Client: The target is a DprA winged helix domain-containing protein from an Acidobacteriota bacterium: MRLALTPETGAESPGAQTASLFQEPSLSPHEKKIYKVLKADEAMHLDEIIEKLELELSSSEIFAAMFELELAGKVKQRPGKNFVRSFSLTCF

The starting nanobody is: EVQLVESGGGVVQPGGSLRLSCVASRIISSNSDRAWYRQTPGNQRDWLATIMSSDKTYYADSVKGRFTVSRDNAKNTVYLQMNSLRPEDTALYYCRDFDTGYWGQGTLVTVSS

Computed backbone of the complex, before any changes:
Amino acid sequence: MRLALTPETGAESPGAQTASLFQEPSLSPHEKKIYKVLKADEAMHLDEIIEKLELELSSSEIFAAMFELELAGKVKQRPGKNFVRSFSLTCF
Amino acid sequence: EVQLVESGGGVVQPGGSLRLSCVASRIISSNSDRAWYRQTPGNQRDWLATIMSSDKTYYADSVKGRFTVSRDNAKNTVYLQMNSLRPEDTALYYCRDFDTGYWGQGTLVTVSS
């Protein structure tokens, strides 16, 4: 009988540990919005990214979240001011 | 060779001002987009301000109204004017060129009495 004699959920780290096993890393709400406007195979100019999101995110939110996506390997810079979604070698 | 050089860091009292410079080598276009970041010990680097080739500027909320980014294309230089400095502004300050993705080595700013 596999009744929960110990509530193991209290010992687990916060967040969706199961989702992190085989799914893409959790993006912040601001990072998700940026990621959604980007394309996988076509770079988008930074000015266009800012214009598409200016009613939803402040400039600080856009530039901060863009940098976080870049550090996470989710966004890559192409020549000039152009950005594209990046593929991870360990796609989940 | 170093492509971006930050300078102007130092020790300053709370409430004081400092002007940082970022000089780019001739290999980097004078008409590029550039940005300032800072890093405190034990933390990831944080974005502060961006100046576009069009001279349009953007600021992080934590520094808006206190910091001003500007450029002098003839000198291939971008500046960060920092006013009303606080101890939490103590950090290594880095310059980045967006066209190349290149970073400078950083200049230390210490705000303490």

How does it sit?

Consultant: Structures and binding effects alike are predictions from computer-built interfaces, not measurements. Numbering runs sequentially along each chain.

The nanobody covers a largely helical surface. Its Trp47, Thr50, Met52, Tyr58 and Phe98 surround target Phe63, while framework residues Tyr37, Arg45 and Trp103 meet target Phe67. Binder Asp33 and Arg96 form salt bridges with target Lys81 and Glu70, respectively.

Client: What does Tyr58→Phe do in the binder's CDR2, where tyrosine rests against target Ser59 and Phe63?

Consultant: The modelled interaction gets stronger, and this becomes the parent sequence. Phenylalanine keeps both contacts, so this partly nonpolar spot probably has little use for the hydroxyl.

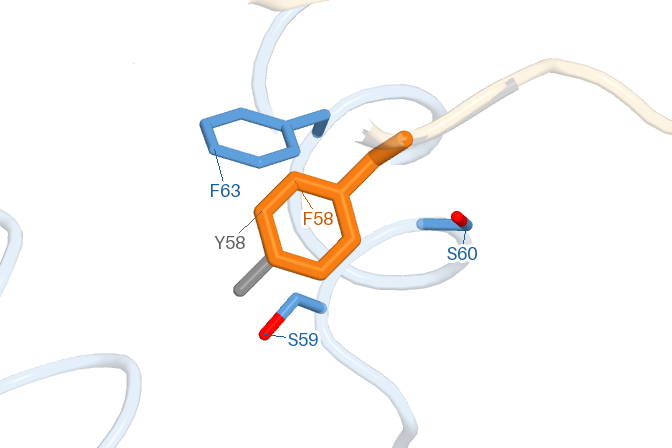
Tyr58→Phe, overlaid on the new pose, with the old side chain gray, the new orange, and target Ser59, Ser60 and Phe63 blue. Only one of the repeated predictions is pictured each time, with dashes for its possible hydrogen bonds; a bond that most other predictions lack is treated as absent in the text.

Client: And Phe98→Val in CDR3? The ring touches target Leu46, Phe63 and Lys81, and its backbone hydrogen-bonds to Gln77.

Consultant: Predicted binding weakens. Valine retains the backbone bond and Lys81 but seems too short to reach Leu46 and Phe63. Binder Arg96 also loses a hydrogen bond to target Gln77.

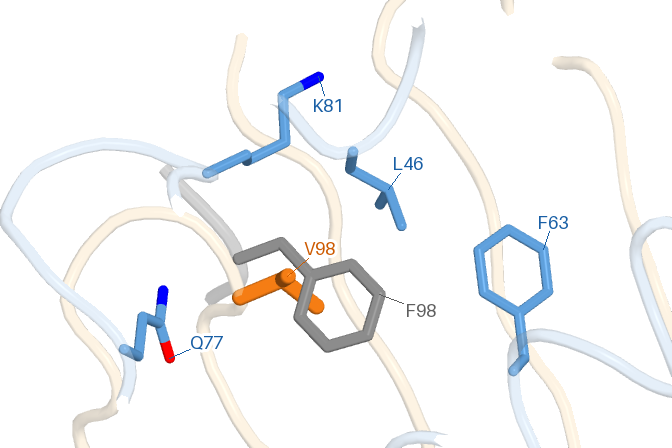
Phe98→Val beside target Leu46, Phe63, Gln77 and Lys81.

Client: What about Ser54→Asn, Phe58→Tyr and Phe98→Met together? Ser54 has no stable target contact, while both rings meet target Phe63.

Consultant: The modelled interaction is much weaker. Asn54 stays unengaged, Tyr58 keeps its partners, and Met98 holds only the backbone bond. Lost ring packing and the restored hydroxyl may both contribute.

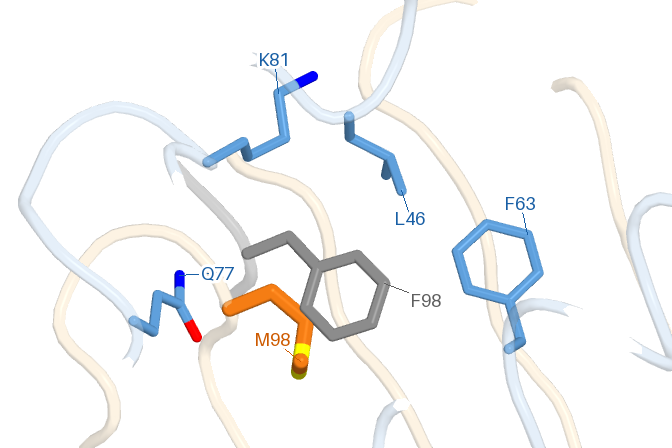
Phe98→Met with target Leu46, Phe63, Gln77 and Lys81.

Client: Thr50 in CDR2 lies against target Phe63. How does Thr50→Lys fare?

Consultant: It greatly weakens the modelled interaction. Lysine still touches Phe63, but binder Phe98 loses that contact, and binder Asp99 loses its backbone hydrogen bond to target Gly80. A long, charged side chain probably disturbs this nonpolar cluster.

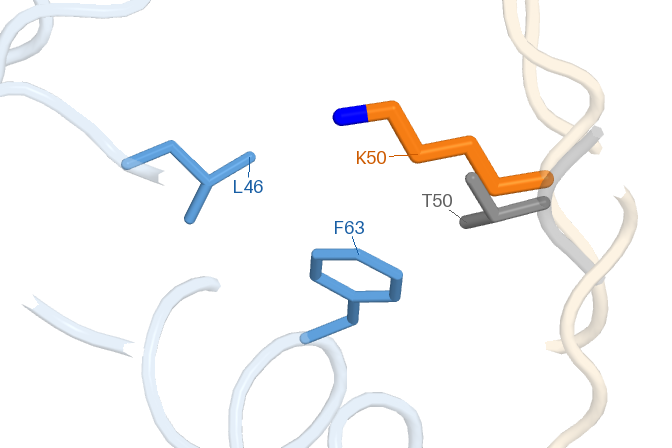
Thr50→Lys near target Leu46 and Phe63.

Client: Suppose CDR3 takes Arg96→Phe, Phe98→Ile and Gly101→Ala. Arg96 binds target Glu70 and Gln77, Phe98 covers Leu46 and Phe63, and Gly101 grazes Gln77.

Consultant: Predicted binding is far weaker, with no reliable placement on the target. Removing both a charge pair and an aromatic ring could explain it, but their effects cannot be separated.

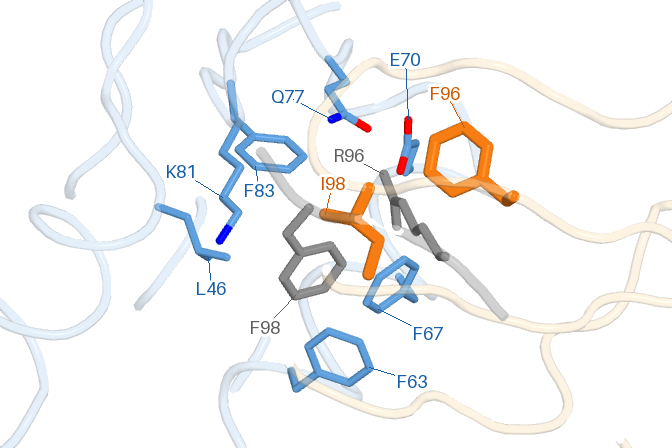
Phe98→Ile and Arg96→Phe with target Leu46, Phe63, Phe67, Glu70 and Gln77.

Client: And Asp99→Ser? This CDR3 aspartate leans on target Lys81 and bonds backbone to backbone with Gly80.

Consultant: The modelled interaction gets weaker. The backbone bond survives, but the Lys81 contact goes, suggesting that a negative charge suits this neighborhood.

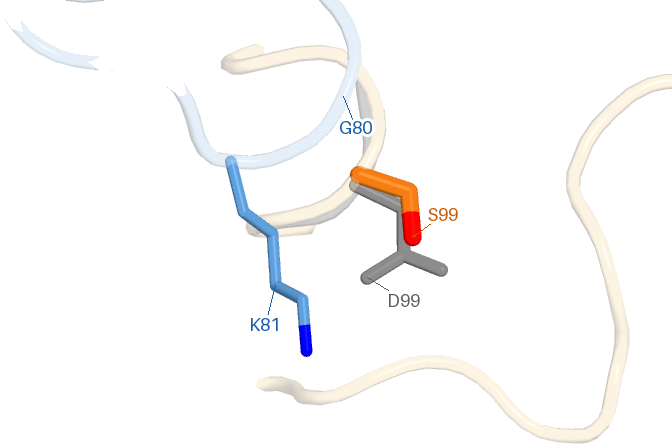
Asp99→Ser beside target Gly80 and Lys81.

Client: Consider Thr50→Ser, Phe58→Tyr and Asp99→Lys. The first two positions touch target Phe63, the third Gly80 and Lys81.

Consultant: This design binds much more weakly in the prediction, and its pose is uncertain. Lysine might repel target Lys81, while the other substitutions make the surroundings of Phe63 more polar. None can be singled out.

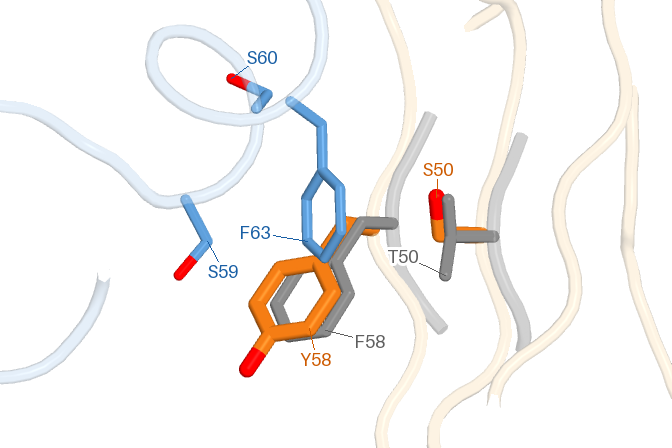
Phe58→Tyr and Thr50→Ser with target Ser59, Ser60 and Phe63.

Client: What happens with Phe58→Leu, replacing the ring against target Ser59 and Phe63?

Consultant: The modelled interaction is about unchanged, so the parent sequence stays. Leucine keeps both contacts and adds target Ser60, while binder Phe98 picks up target Phe83. Nonpolar character apparently matters more here than aromaticity.

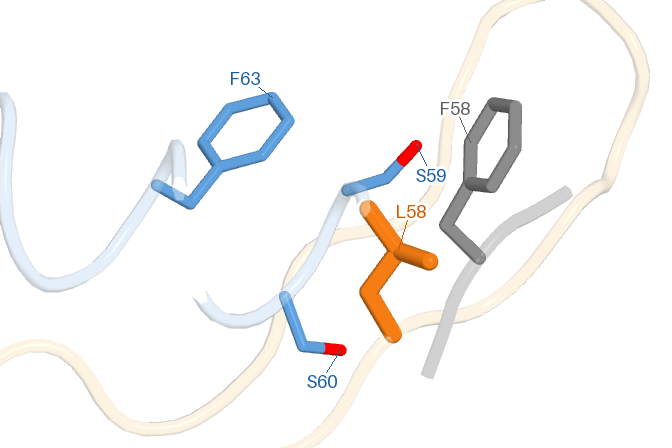
Phe58→Leu against target Ser59, Ser60 and Phe63.

Client: And Thr50→Pro, at the threonine touching target Phe63?

Consultant: Predicted binding weakens sharply, and no dependable pose emerges. Proline restricts the backbone and lacks an amide hydrogen, so it may distort the strand supporting this contact.

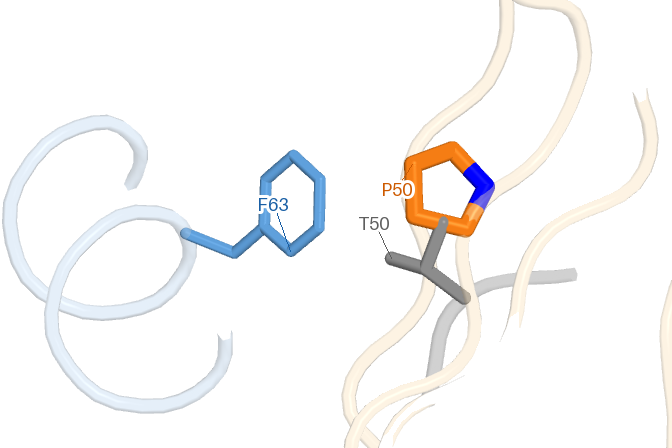
Thr50→Pro beside target Phe63.

Client: In CDR1, Asp33 forms its salt bridge with target Lys81. What does Asp33→Ala do?

Consultant: The modelled interaction becomes much weaker. Alanine still touches Lys81 but offers its charged tip no polar partner, which is the likely cost.

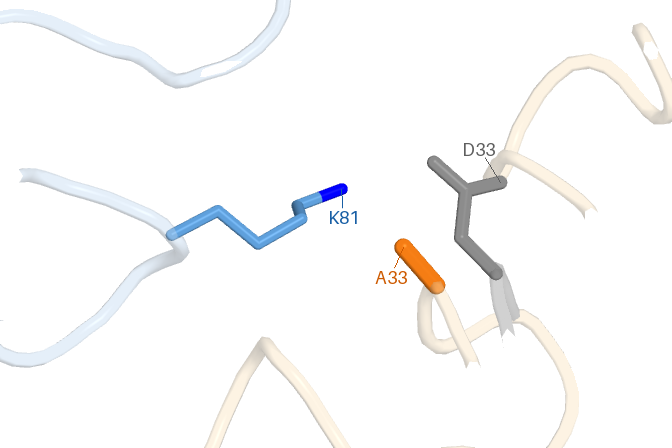
Asp33→Ala beside target Lys81.

Client: How about Phe98→Glu, where the ring meets target Leu46, Phe63 and Lys81?

Consultant: It weakens the modelled interaction. Only its backbone bond to target Gln77 remains, and binder Arg96 loses its own bond to that residue. Even with Lys81 nearby, a carboxylate seems a poor match for this hydrophobic patch.

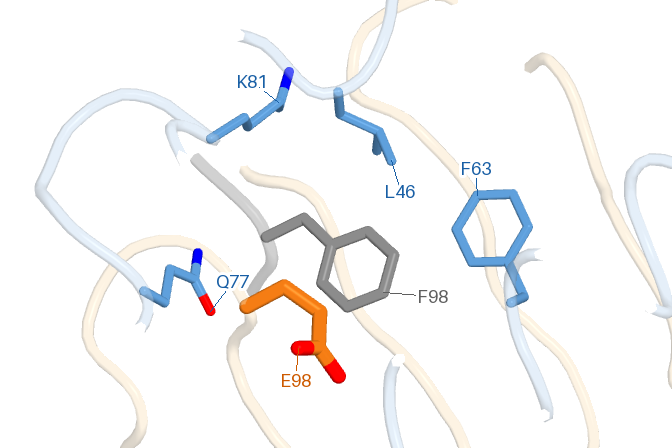
Phe98→Glu with target Leu46, Phe63, Gln77 and Lys81.

Client: Take Ser54→Asn, Asp55→Gly and Phe98→Trp. Neither CDR2 residue holds a steady contact, while Phe98 sits on that same patch.

Consultant: The modelled interaction gets stronger, and all three substitutions enter the parent sequence. Trp98 preserves the ring's contacts and the backbone bond. Binder Met52 regains contact with target Phe63, and binder Asp99 gains a salt bridge with target Lys81. The larger ring may fit better, or Asn54 and Gly55, still clear of the target, may reshape their loop, so the credit remains open.

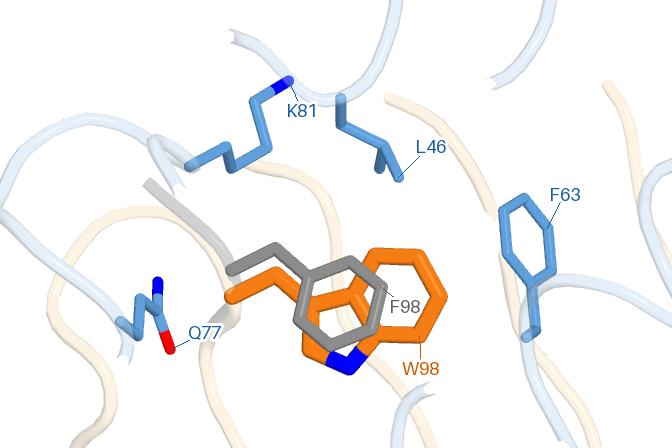
Phe98→Trp with target Leu46, Phe63, Gln77 and Lys81.

Client: What of Phe58→Tyr, Arg96→Pro and Asp99→Ala? These positions currently engage target Ser59 and Phe63, Glu70, and Gly80 and Lys81, respectively.

Consultant: Predicted binding is far weaker, without a trustworthy pose. Two salt-bridging side chains go at once, and proline may bend CDR3, though no single cause is established.

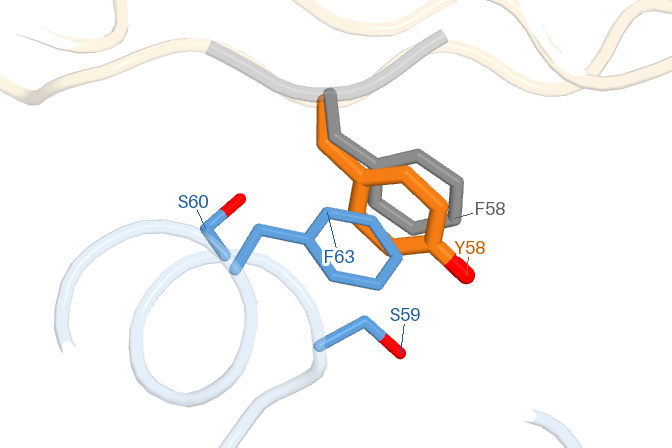
Phe58→Tyr, overlaid on the parent's pose, with target Ser59, Ser60 and Phe63.

Client: And Asp33→Tyr, Thr50→Phe and Asp99→Glu? Both aspartates pair with target Lys81, and Thr50 touches Phe63.

Consultant: The modelled interaction weakens greatly, and the binder has no clear placement. All three side chains grow, so crowding is plausible, but there are no reliable contacts to confirm it.

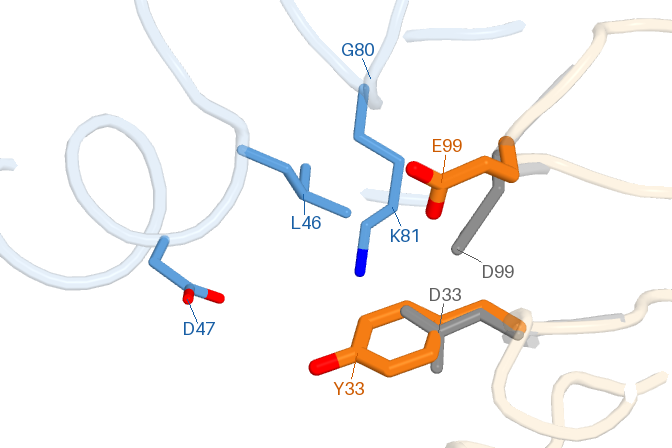
Asp99→Glu and Asp33→Tyr, overlaid on the parent's pose, with target Leu46, Asp47, Gly80 and Lys81.

Client: What about Asp33→Ser, at the salt bridge to target Lys81?

Consultant: Predicted strength holds roughly level, and the parent sequence is kept. Serine touches Lys81 and hydrogen-bonds to it, which alanine cannot do. A small polar partner seems sufficient, perhaps helped by binder Asp99 now pairing with that lysine.

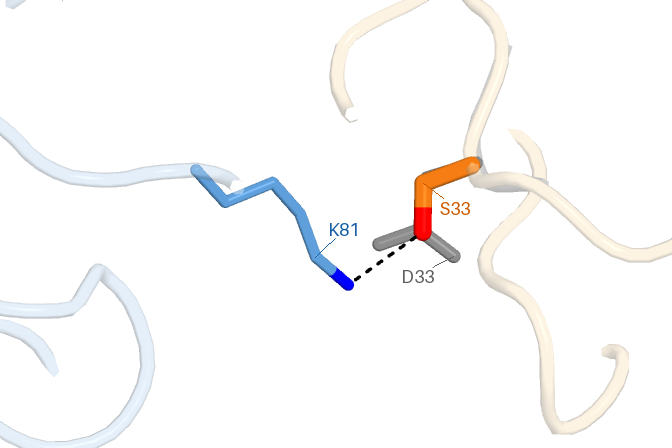
Asp33→Ser beside target Lys81.

Client: Arg96 pairs with target Glu70. How does Arg96→His do?

Consultant: The modelled interaction gets much weaker, leaving the pose unresolved. Histidine is shorter and usually uncharged, so it probably cannot sustain the salt bridge.

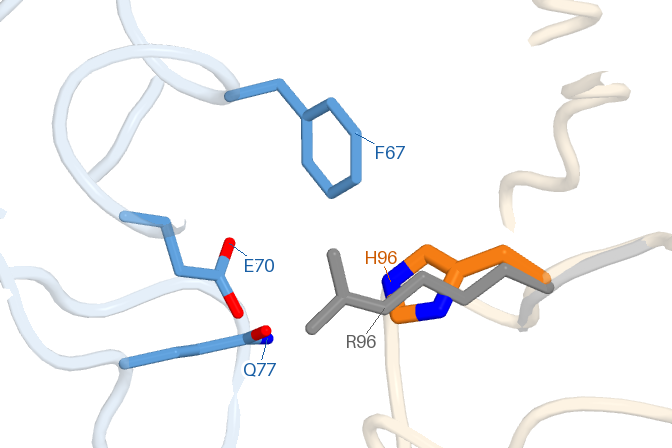
Arg96→His, overlaid on the parent's pose, with target Phe67, Glu70 and Gln77.

Client: And Asp33→Gly, again opposite target Lys81?

Consultant: Predicted binding is much weaker, with no convincing pose. Like alanine, glycine has no polar side chain for the lysine, and it may also loosen CDR1.

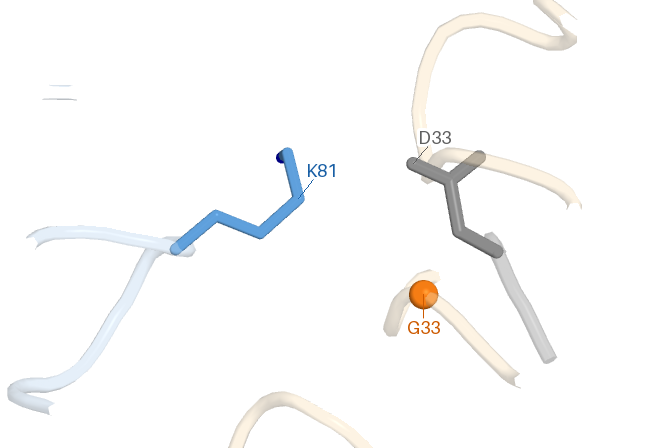
Asp33→Gly beside target Lys81.

Client: Which design is best overall?

Consultant: The one carrying Ser54→Asn, Asp55→Gly, Tyr58→Phe and Phe98→Trp: EVQLVESGGGVVQPGGSLRLSCVASRIISSNSDRAWYRQTPGNQRDWLATIMSNGKTFYADSVKGRFTVSRDNAKNTVYLQMNSLRPEDTALYYCRDWDTGYWGQGTLVTVSS

Its modelled interaction is far stronger than the starting design's, although confidence in the interface is only moderate.

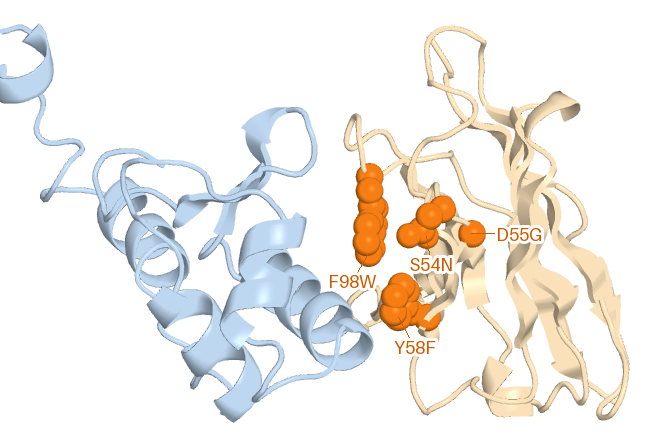
The final complex, with the target pale blue, the binder pale orange and the substituted side chains as orange spheres.

Client: So what does this target want from a binder?

Consultant: The predictions favor nonpolar packing around target Phe63: a large aromatic at binder position 98 that also reaches Leu46, phenylalanine or leucine at 58, and compact threonine at 50. Binder Trp47 and the framework contacts on target Phe67 also persist, though no substitution tests them.

Around that core, they favor Arg96 opposite target Glu70, and both Asp99 and a small polar residue at 33, aspartate or serine, opposite target Lys81. CDR3 also anchors its backbone to target Gln77 and Gly80. They disfavor valine or glutamate at 98, lysine or proline at 50, histidine at 96, serine at 99, and alanine or glycine at 33.